# Side-chain changes in a minibinder against a DUF4097 domain-containing protein

The target is a bacterial DUF4097 domain-containing protein.

Target sequence: MIAAMATARATALPSGRPRLRVATRSGSVRLVAEERADILFETRKPWIVDVRVDGDGVVWPELDRDSRSLEVRCPRGTGVVVGTASGSVALEGEFGHVSVSTESGTIRLDRAESADLRSSSGSIEVEGCGERCRVSTQSGKAVIGAAGATEVDTVSGSIVLEGAAGGVRARSASGSVEVRTTGKHDVAVETLSGKVRVRVPTEVKPAAALKSLSGRRVFDCEAGSDCCVAVRTMSGSIEVIPD

Starting binder sequence: GREFRRRARALQRREEARLAEVLRRYHEDRMRNYFNPSGEAEEARRNDRLVEATLDSMFAQFEEIKRQ

A model of the two together, with the target as the first chain:
Amino acid sequence: MIAAMATARATALPSGRPRLRVATRSGSVRLVAEERADILFETRKPWIVDVRVDGDGVVWPELDRDSRSLEVRCPRGTGVVVGTASGSVALEGEFGHVSVSTESGTIRLDRAESADLRSSSGSIEVEGCGERCRVSTQSGKAVIGAAGATEVDTVSGSIVLEGAAGGVRARSASGSVEVRTTGKHDVAVETLSGKVRVRVPTEVKPAAALKSLSGRRVFDCEAGSDCCVAVRTMSGSIEVIPD
Amino acid sequence: GREFRRRARALQRREEARLAEVLRRYHEDRMRNYFNPSGEAEEARRNDRLVEATLDSMFAQFEEIKRQ
Repeated sequence: MIAAMATARATALPSGRPRLRVATRSGSVRLVAEERADILFETRKPWIVDVRVDGDGVVWPELDRDSRSLEVRCPRGTGVVVGTASGSVALEGEFGHVSVSTESGTIRLDRAESADLRSSSGSIEVEGCGERCRVSTQSGKAVIGAAGATEVDTVSGSIVLEGAAGGVRARSASGSVEVRTTGKHDVAVETLSGKVRVRVPTEVKPAAALKSLSGRRVFDCEAGSDCCVAVRTMSGSIEVIPD
Repeated sequence: GREFRRRARALQRREEARLAEVLRRYHEDRMRNYFNPSGEAEEARRNDRLVEATLDSMFAQFEEIKRQ
């Protein structure tokens, strides 16, 4: 059975790059950045009440229910703000600044110039971020691929940074932290009881500042001053090792 | 001994709860104000300072317990 689709469009953009706002409670939100000039809103049923543009030029759909799924197609480089309670959010393609807040939904982001992602218990996955990537979780796992400056805070969720090209600051209470850095900028990690592993390219000779009150500390890299790796923990182990 | 470790764990649990509370408040503020970029920047700086202060306090307290 093919579900009926309803569409709405926004083609008048005030200036510069388009900016988009979406708010739901439990419906999933899929945004696709692609080669186009307008913003297309698609829903399974005709529940879009209106498409508004506010005084700052932000485009947003007014939905008749906050539990319906929404698909949006927008130009590359669109700035995005999404808020939801339990809906999952997927951002496919290349975006401008991305801000997503959810209590329990999963957040998946392909690429953005910058990102600010928040989830209490949902997972967060980012393929790439050109500049700043800020992530906050409480119990969800955060995985960030290639990124510039990265700031991650969690309570008990795990943090995995797979290709940090900028400065890293990761803070966790009881979740583990793994960082693969290019070694071009400093890495700072603070935990209470989580395990910390920092991987540094073999050719990079970091200076290490490793502090722990109880827990094993391992530094297997050649020491130098190419970057600083600072790790402070209470009862978690620390490893700074070649990649 | 055992009493020392028990005290340290109790302190760590309290400070974990405090850090969780800071992150929860920040998240709730963002949910209420997620379309306000100016407020987000100021809140991010405030929350960043609060996280740092919380961690510094935790490490200072653990060092004090270790000395005893």

All structures and binding effects described here are predicted by computation, not measured in a laboratory.

## Contacts along the two helices

The first variant, M31→S in the binder's helix 1, gives a predicted loss against the starting design. M31 only grazes target S101 and T102, and with serine the binder cannot be placed reliably on the target. Methionine's long, flexible side chain may fill more useful space than its light contact suggests.

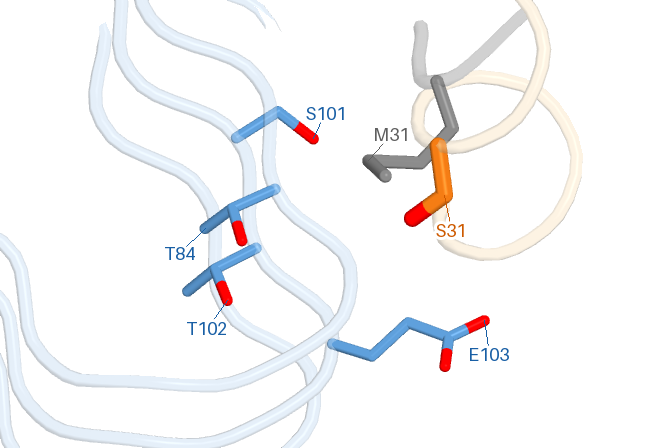
M31→S near target S101, T102 and E103, with the old side chain in gray, the new one in orange and target residues in blue. Only one of the repeated predictions is pictured each time, with dashes for its possible hydrogen bonds; the discussion ignores those that don't recur across predictions.

At the same position, M31→Y brings a large predicted loss. The modelled complex is again uncertain, so the ring's contacts are unknown. If serine is too small for the space beside target S101 and T102, tyrosine may be too broad and rigid. M31 stays.

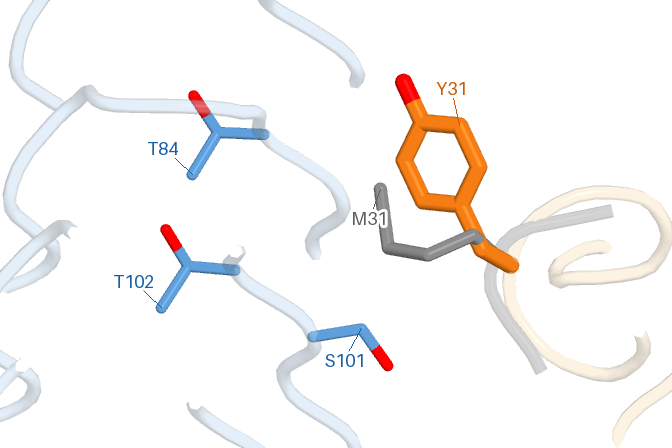
M31→Y, laid onto the earlier design's pose, with target T84, S101 and T102.

In helix 2, L55→E produces a large predicted loss. Binder L55 rests against target R171 and E190, whereas the variant has no dependable binding geometry. Glutamate could in principle pair with the arginine, but it probably sacrifices nonpolar packing and brings a negative charge close to E190.

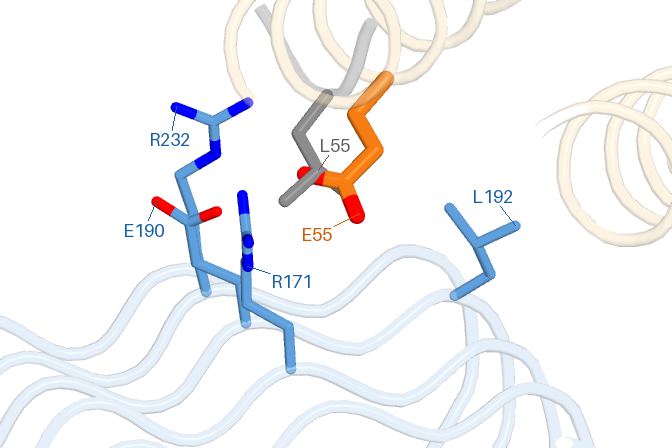
L55→E among target R171, E190, L192 and R232.

One residue along, D56→W leads to a predicted loss. Binder D56 forms a salt bridge with target R232, which an uncharged indole cannot reproduce. Where the tryptophan would sit is unclear, but removal of the charge pair is a plausible cause.

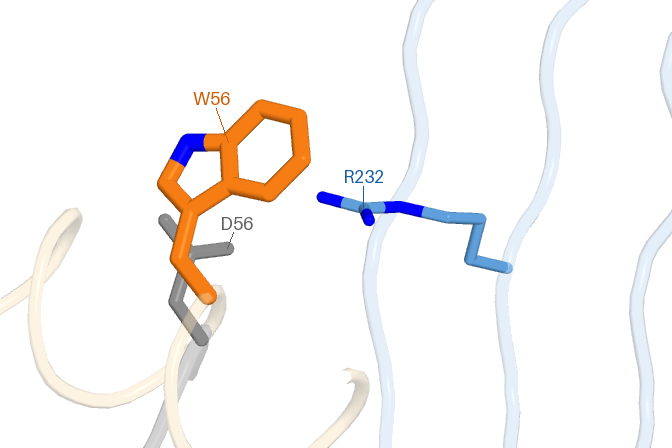
D56→W beside target R232.

The change E63→W, near the end of helix 2, registers as a predicted loss. Binder E63 has no consistent partner on the target, and the variant's placement is uncertain, so the contacts do not explain this result.

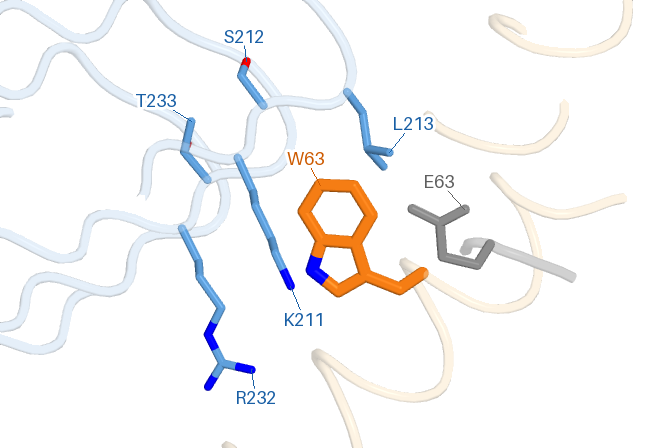
E63→W with target K211, L213, R232 and T233.

Back in helix 1, L23→R causes a large predicted loss. Binder L23 makes a hydrophobic contact with target V155, and with arginine no convincing complex emerges. A long, charged side chain is costly to shield from water and probably suits this nonpolar spot poorly.

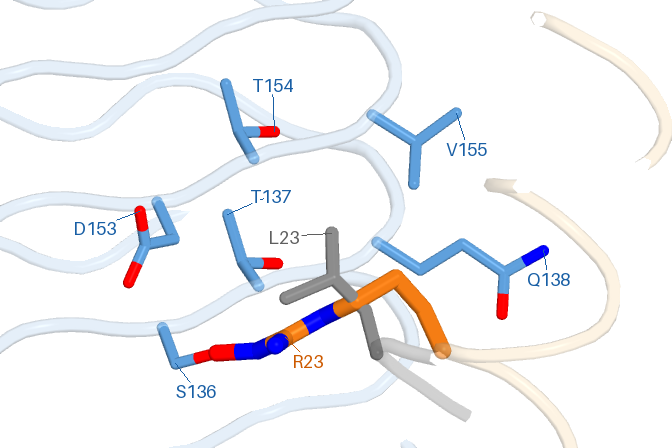
L23→R near target Q138, D153, T154 and V155.

For R30→Q, later in the same helix, the outcome is a predicted loss. Binder R30 forms a salt bridge with target D116 and lies against target R118, close to the positive charges of both R118 and R134. Glutamine would relieve that repulsion, yet it leaves the binder's position in doubt. The salt bridge and packing seem to outweigh the crowding of like charges.

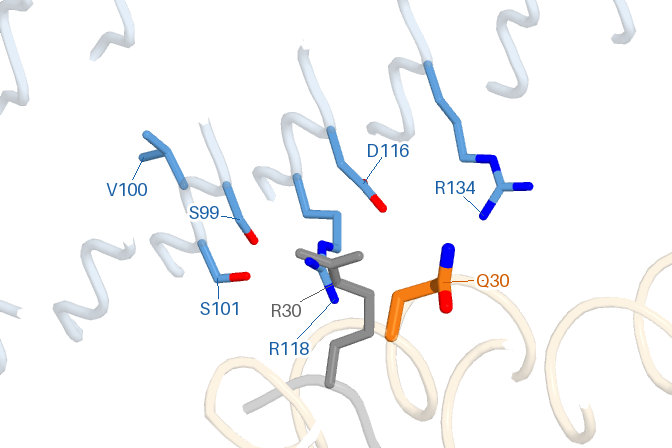
R30→Q with target D116, R118 and R134.

In helix 2, F59→Q leaves predicted binding about the same. Binder F59 lies against target R232 and T233, while glutamine only brushes target L213 and R232. Nearby, binder L55 shifts from target R171 to R232, and binder M58 picks up target L213 and M234. Binder E52 loses its salt bridge to target R171, and binder Y34 loses contact with target V82. These shifts may cancel, and the ring appears dispensable. The change is not kept.

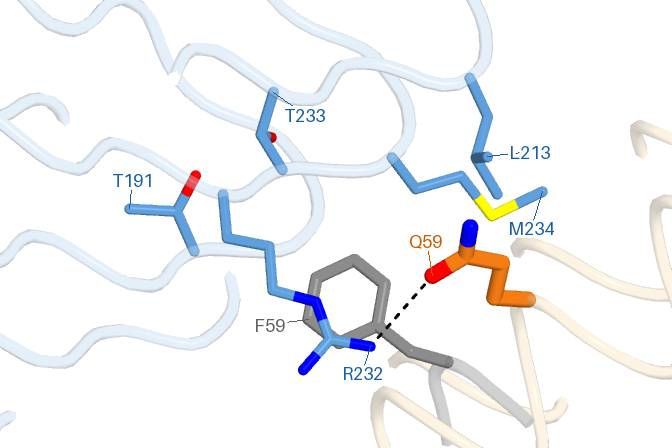
F59→Q among target L213, R232, T233 and M234.

With E52→W, midway along helix 2, comes a large predicted loss. Binder E52 both leans on target R171 and forms a salt bridge with it, while the variant has no well-defined arrangement on the target. The missing charge, the added bulk or both could be responsible.

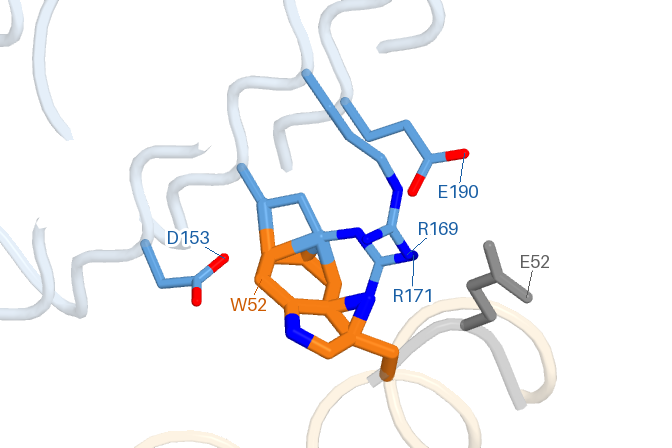
E52→W near target R169, R171 and E190.

Returning to position 55, L55→H yields a predicted loss. Leucine's packing against target R171 and E190 gives way to a complex too uncertain to interpret. Both histidine and glutamate fall short of leucine, which suggests that this position prefers a nonpolar side chain despite its charged neighbours.

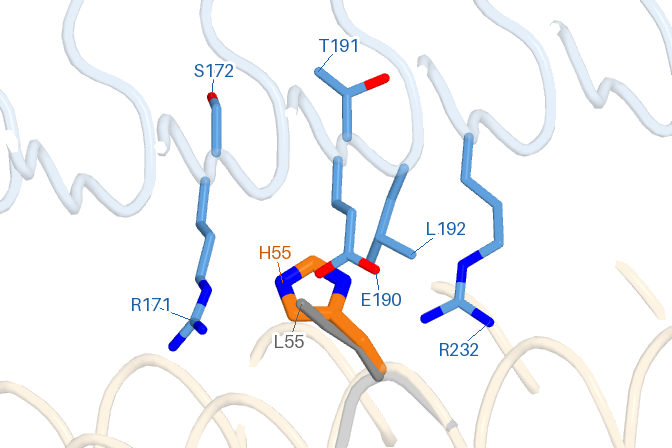
L55→H, laid onto the earlier design's pose, with target R171, E190, L192 and R232.

The helix 1 variant L23→S shows a large predicted loss. Serine is probably too short and polar to replace leucine against target V155, although the model offers no trustworthy view of it. Since a small polar residue and a large charged one both fare badly, hydrophobic packing is the likely requirement. The starting sequence remains the best design so far.

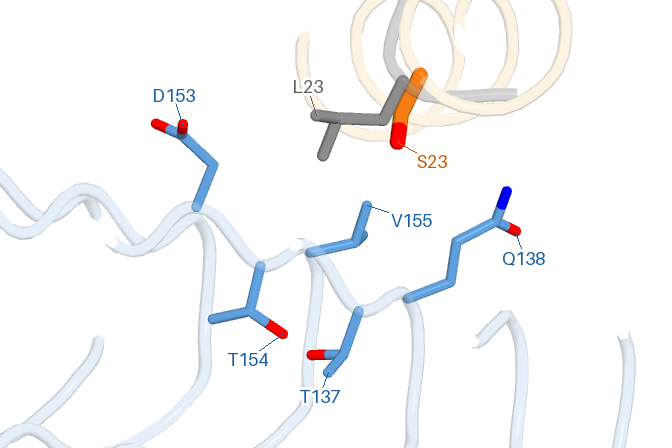
L23→S, laid onto the earlier design's pose, with target Q138, T154 and V155.

## Around target R171 and M234

In helix 2, N47→T gives a predicted gain. Binder N47 has no lasting contact with the target, and threonine only just reaches target R171. More happens elsewhere: the binder's E52 salt bridge and L55 packing both move from target R171 to R232, binder L11 meets target M234, and binder F59 leaves target T233. Threonine's own contact is so light that the benefit may come from an adjustment in how the helices sit. N47→T is carried forward in the best design so far.

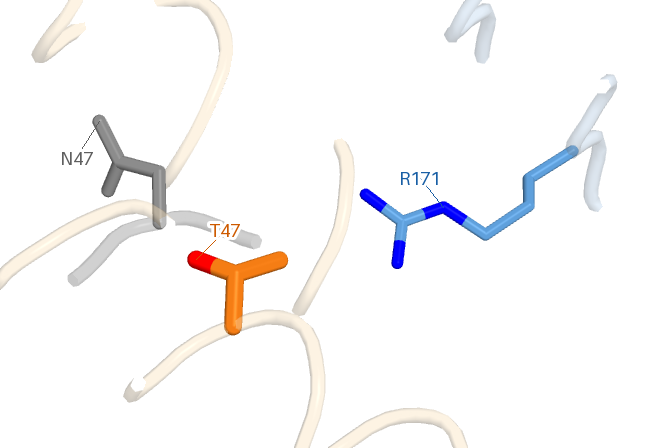
N47→T beside target R171.

On that background, Q12→M in helix 1 results in a predicted loss. Binder Q12 sits against target M234 and hydrogen-bonds to target S235. Methionine keeps the packing but not the hydrogen bond, and neighbouring binder L11 loses touch with M234. The amide probably helps hold this part of the helix against the target loop, and Q12 stays.

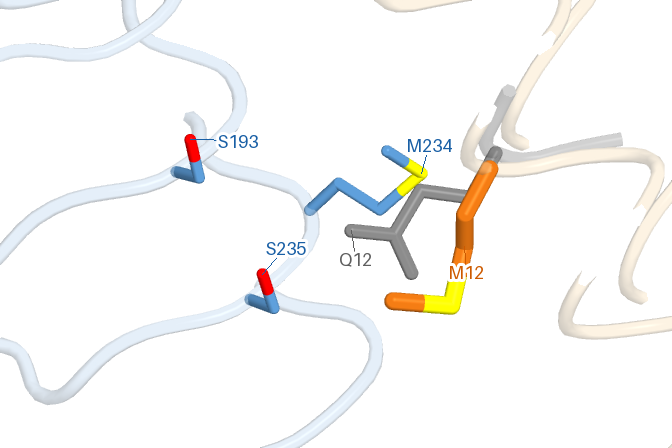
Q12→M with target S193, M234 and S235.

The change D48→M, in helix 2, incurs a large predicted loss. Binder D48 forms salt bridges with target R169 and R171, and with methionine the binder has no reliable position. Alternate residues on a strand point the same way, so these arginines present a shared positive patch that likely needs a carboxylate opposite it. D48 is retained.

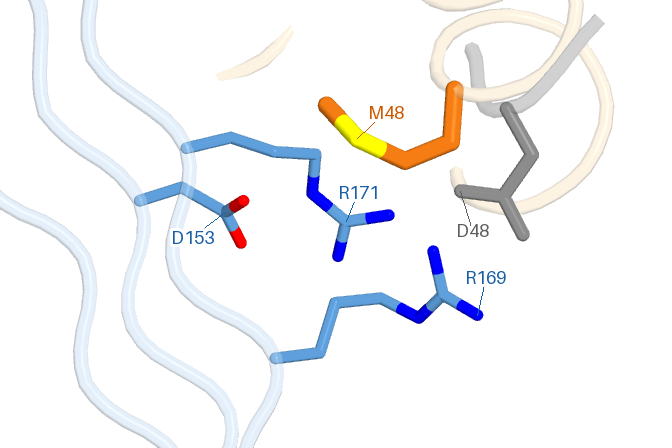
D48→M near target D153, R169 and R171.

## The target loops at L213 and Q138

Toward the end of helix 2, F62→Y delivers a predicted gain. Both rings lie against target L213, and the new contact is a distant one, a backbone hydrogen bond between binder Y34 and target S99. Tyrosine preserves the aromatic surface and adds a hydroxyl, but the local contacts do not show why it helps here. F62→Y joins N47→T in the best design so far.

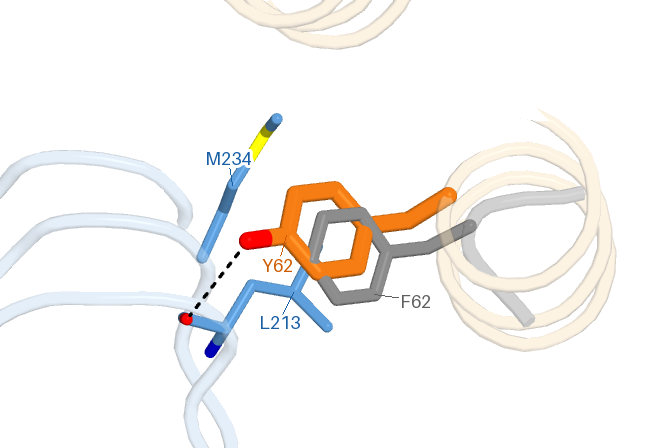
F62→Y beside target L213 and M234.

In helix 1, H27→N amounts to a large predicted loss. In the best design so far, binder H27 nestles among target S119, S136, T137 and Q138 and hydrogen-bonds to target S120 and S136. Asparagine keeps only the contact with Q138. Binder Y26 also loses target D153, and binder R30 loses its packing with target S136 and its backbone hydrogen bond with target R118. New contacts from binder R24 to target Q138 and binder F59 to target R232 evidently do not compensate. The imidazole ring seems to combine shape and hydrogen bonding in a way the smaller amide cannot, and H27 stays.

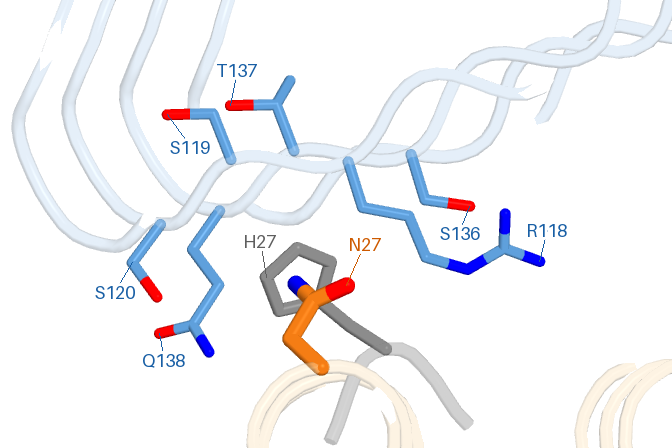
H27→N among target S119, S120, S136, T137 and Q138.

At position 62 again, Y62→I carries a large predicted loss. Isoleucine still meets target L213 and even adds target M234, while binder H27 gains packing with target S120. However, binder M58 parts from L213, binder E40 loses its salt bridge to target R134, and binder Y34 loses its hydrogen bond with target S99. A flat ring may seat the helix better than a β-branched side chain does, so an extra local contact need not mean a better interface. Y62 is kept.

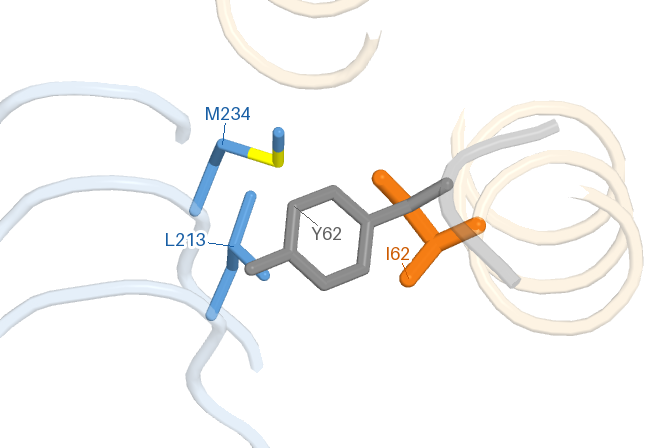
Y62→I beside target L213 and M234.

A helical turn earlier, F59→E produces a predicted gain. Binder F59 by now rests against target K211 and L213. Glutamate preserves that packing and adds salt bridges to target K211 and R232. Binder Y62 gains contact with target M234, while binder R30 loses contact with target S136. Binder E52 gives up its salt bridge to R232 but also escapes the like charge of target E190. The similarly shaped glutamine makes little difference here, albeit on an earlier background, so the negative charge is the likely advantage. F59→E is carried forward.

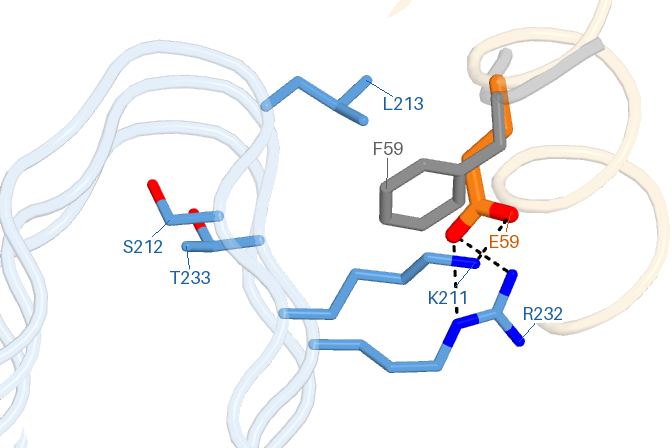
F59→E with target K211, L213, R232 and T233.

## The interface as a whole

The best design overall is N47→T/F59→E/F62→Y. It shows a large predicted gain over the starting design, and its interface is modelled with confidence.

Final binder sequence: GREFRRRARALQRREEARLAEVLRRYHEDRMRNYFNPSGEAEEARRTDRLVEATLDSMEAQYEEIKRQ

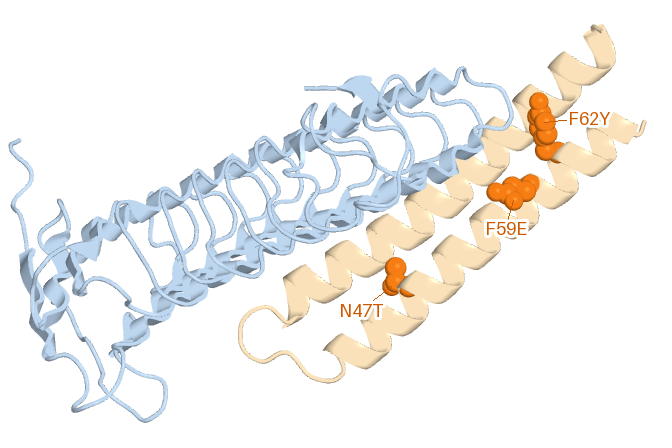
The whole final complex, with the target in pale blue, the binder in pale orange and the side chains of N47→T/F59→E/F62→Y as orange spheres.

On helix 2, the predictions favor acidic side chains facing the target's basic strands: D48 opposite target R169 and R171, D56 opposite target R232, and E59 between target K211 and R232. Charge has to be placed selectively, because position 55, next to target E190, does better with leucine than with glutamate or histidine. Threonine is preferred to asparagine at 47. Position 62 favors an aromatic ring, especially tyrosine, which in the final model lies against target L213 and M234 and hydrogen-bonds to the L213 backbone.

On helix 1, the predictions favor hydrogen-bonding groups at Q12, facing target S235, and at H27, facing target S120 and S136. They also favor a positive R30 opposite target D116, along with nonpolar side chains at L23 and M31. In the final model, L23 lies against target R171 and S172, and M31 against target T102, E103 and R118. The binder's loop residues Y34 and F35 cover the area around target V81, though no variant tests them.

The changes to avoid, by these predictions, are polar or charged replacements for the binder's L23 and L55, removal of the charges at 30, 48 and 56, and loss of the hydrogen bonds at 12 and 27. Serine or tyrosine at 31, isoleucine at 62 and tryptophan at 52, 56 or 63 are likewise expected to weaken binding.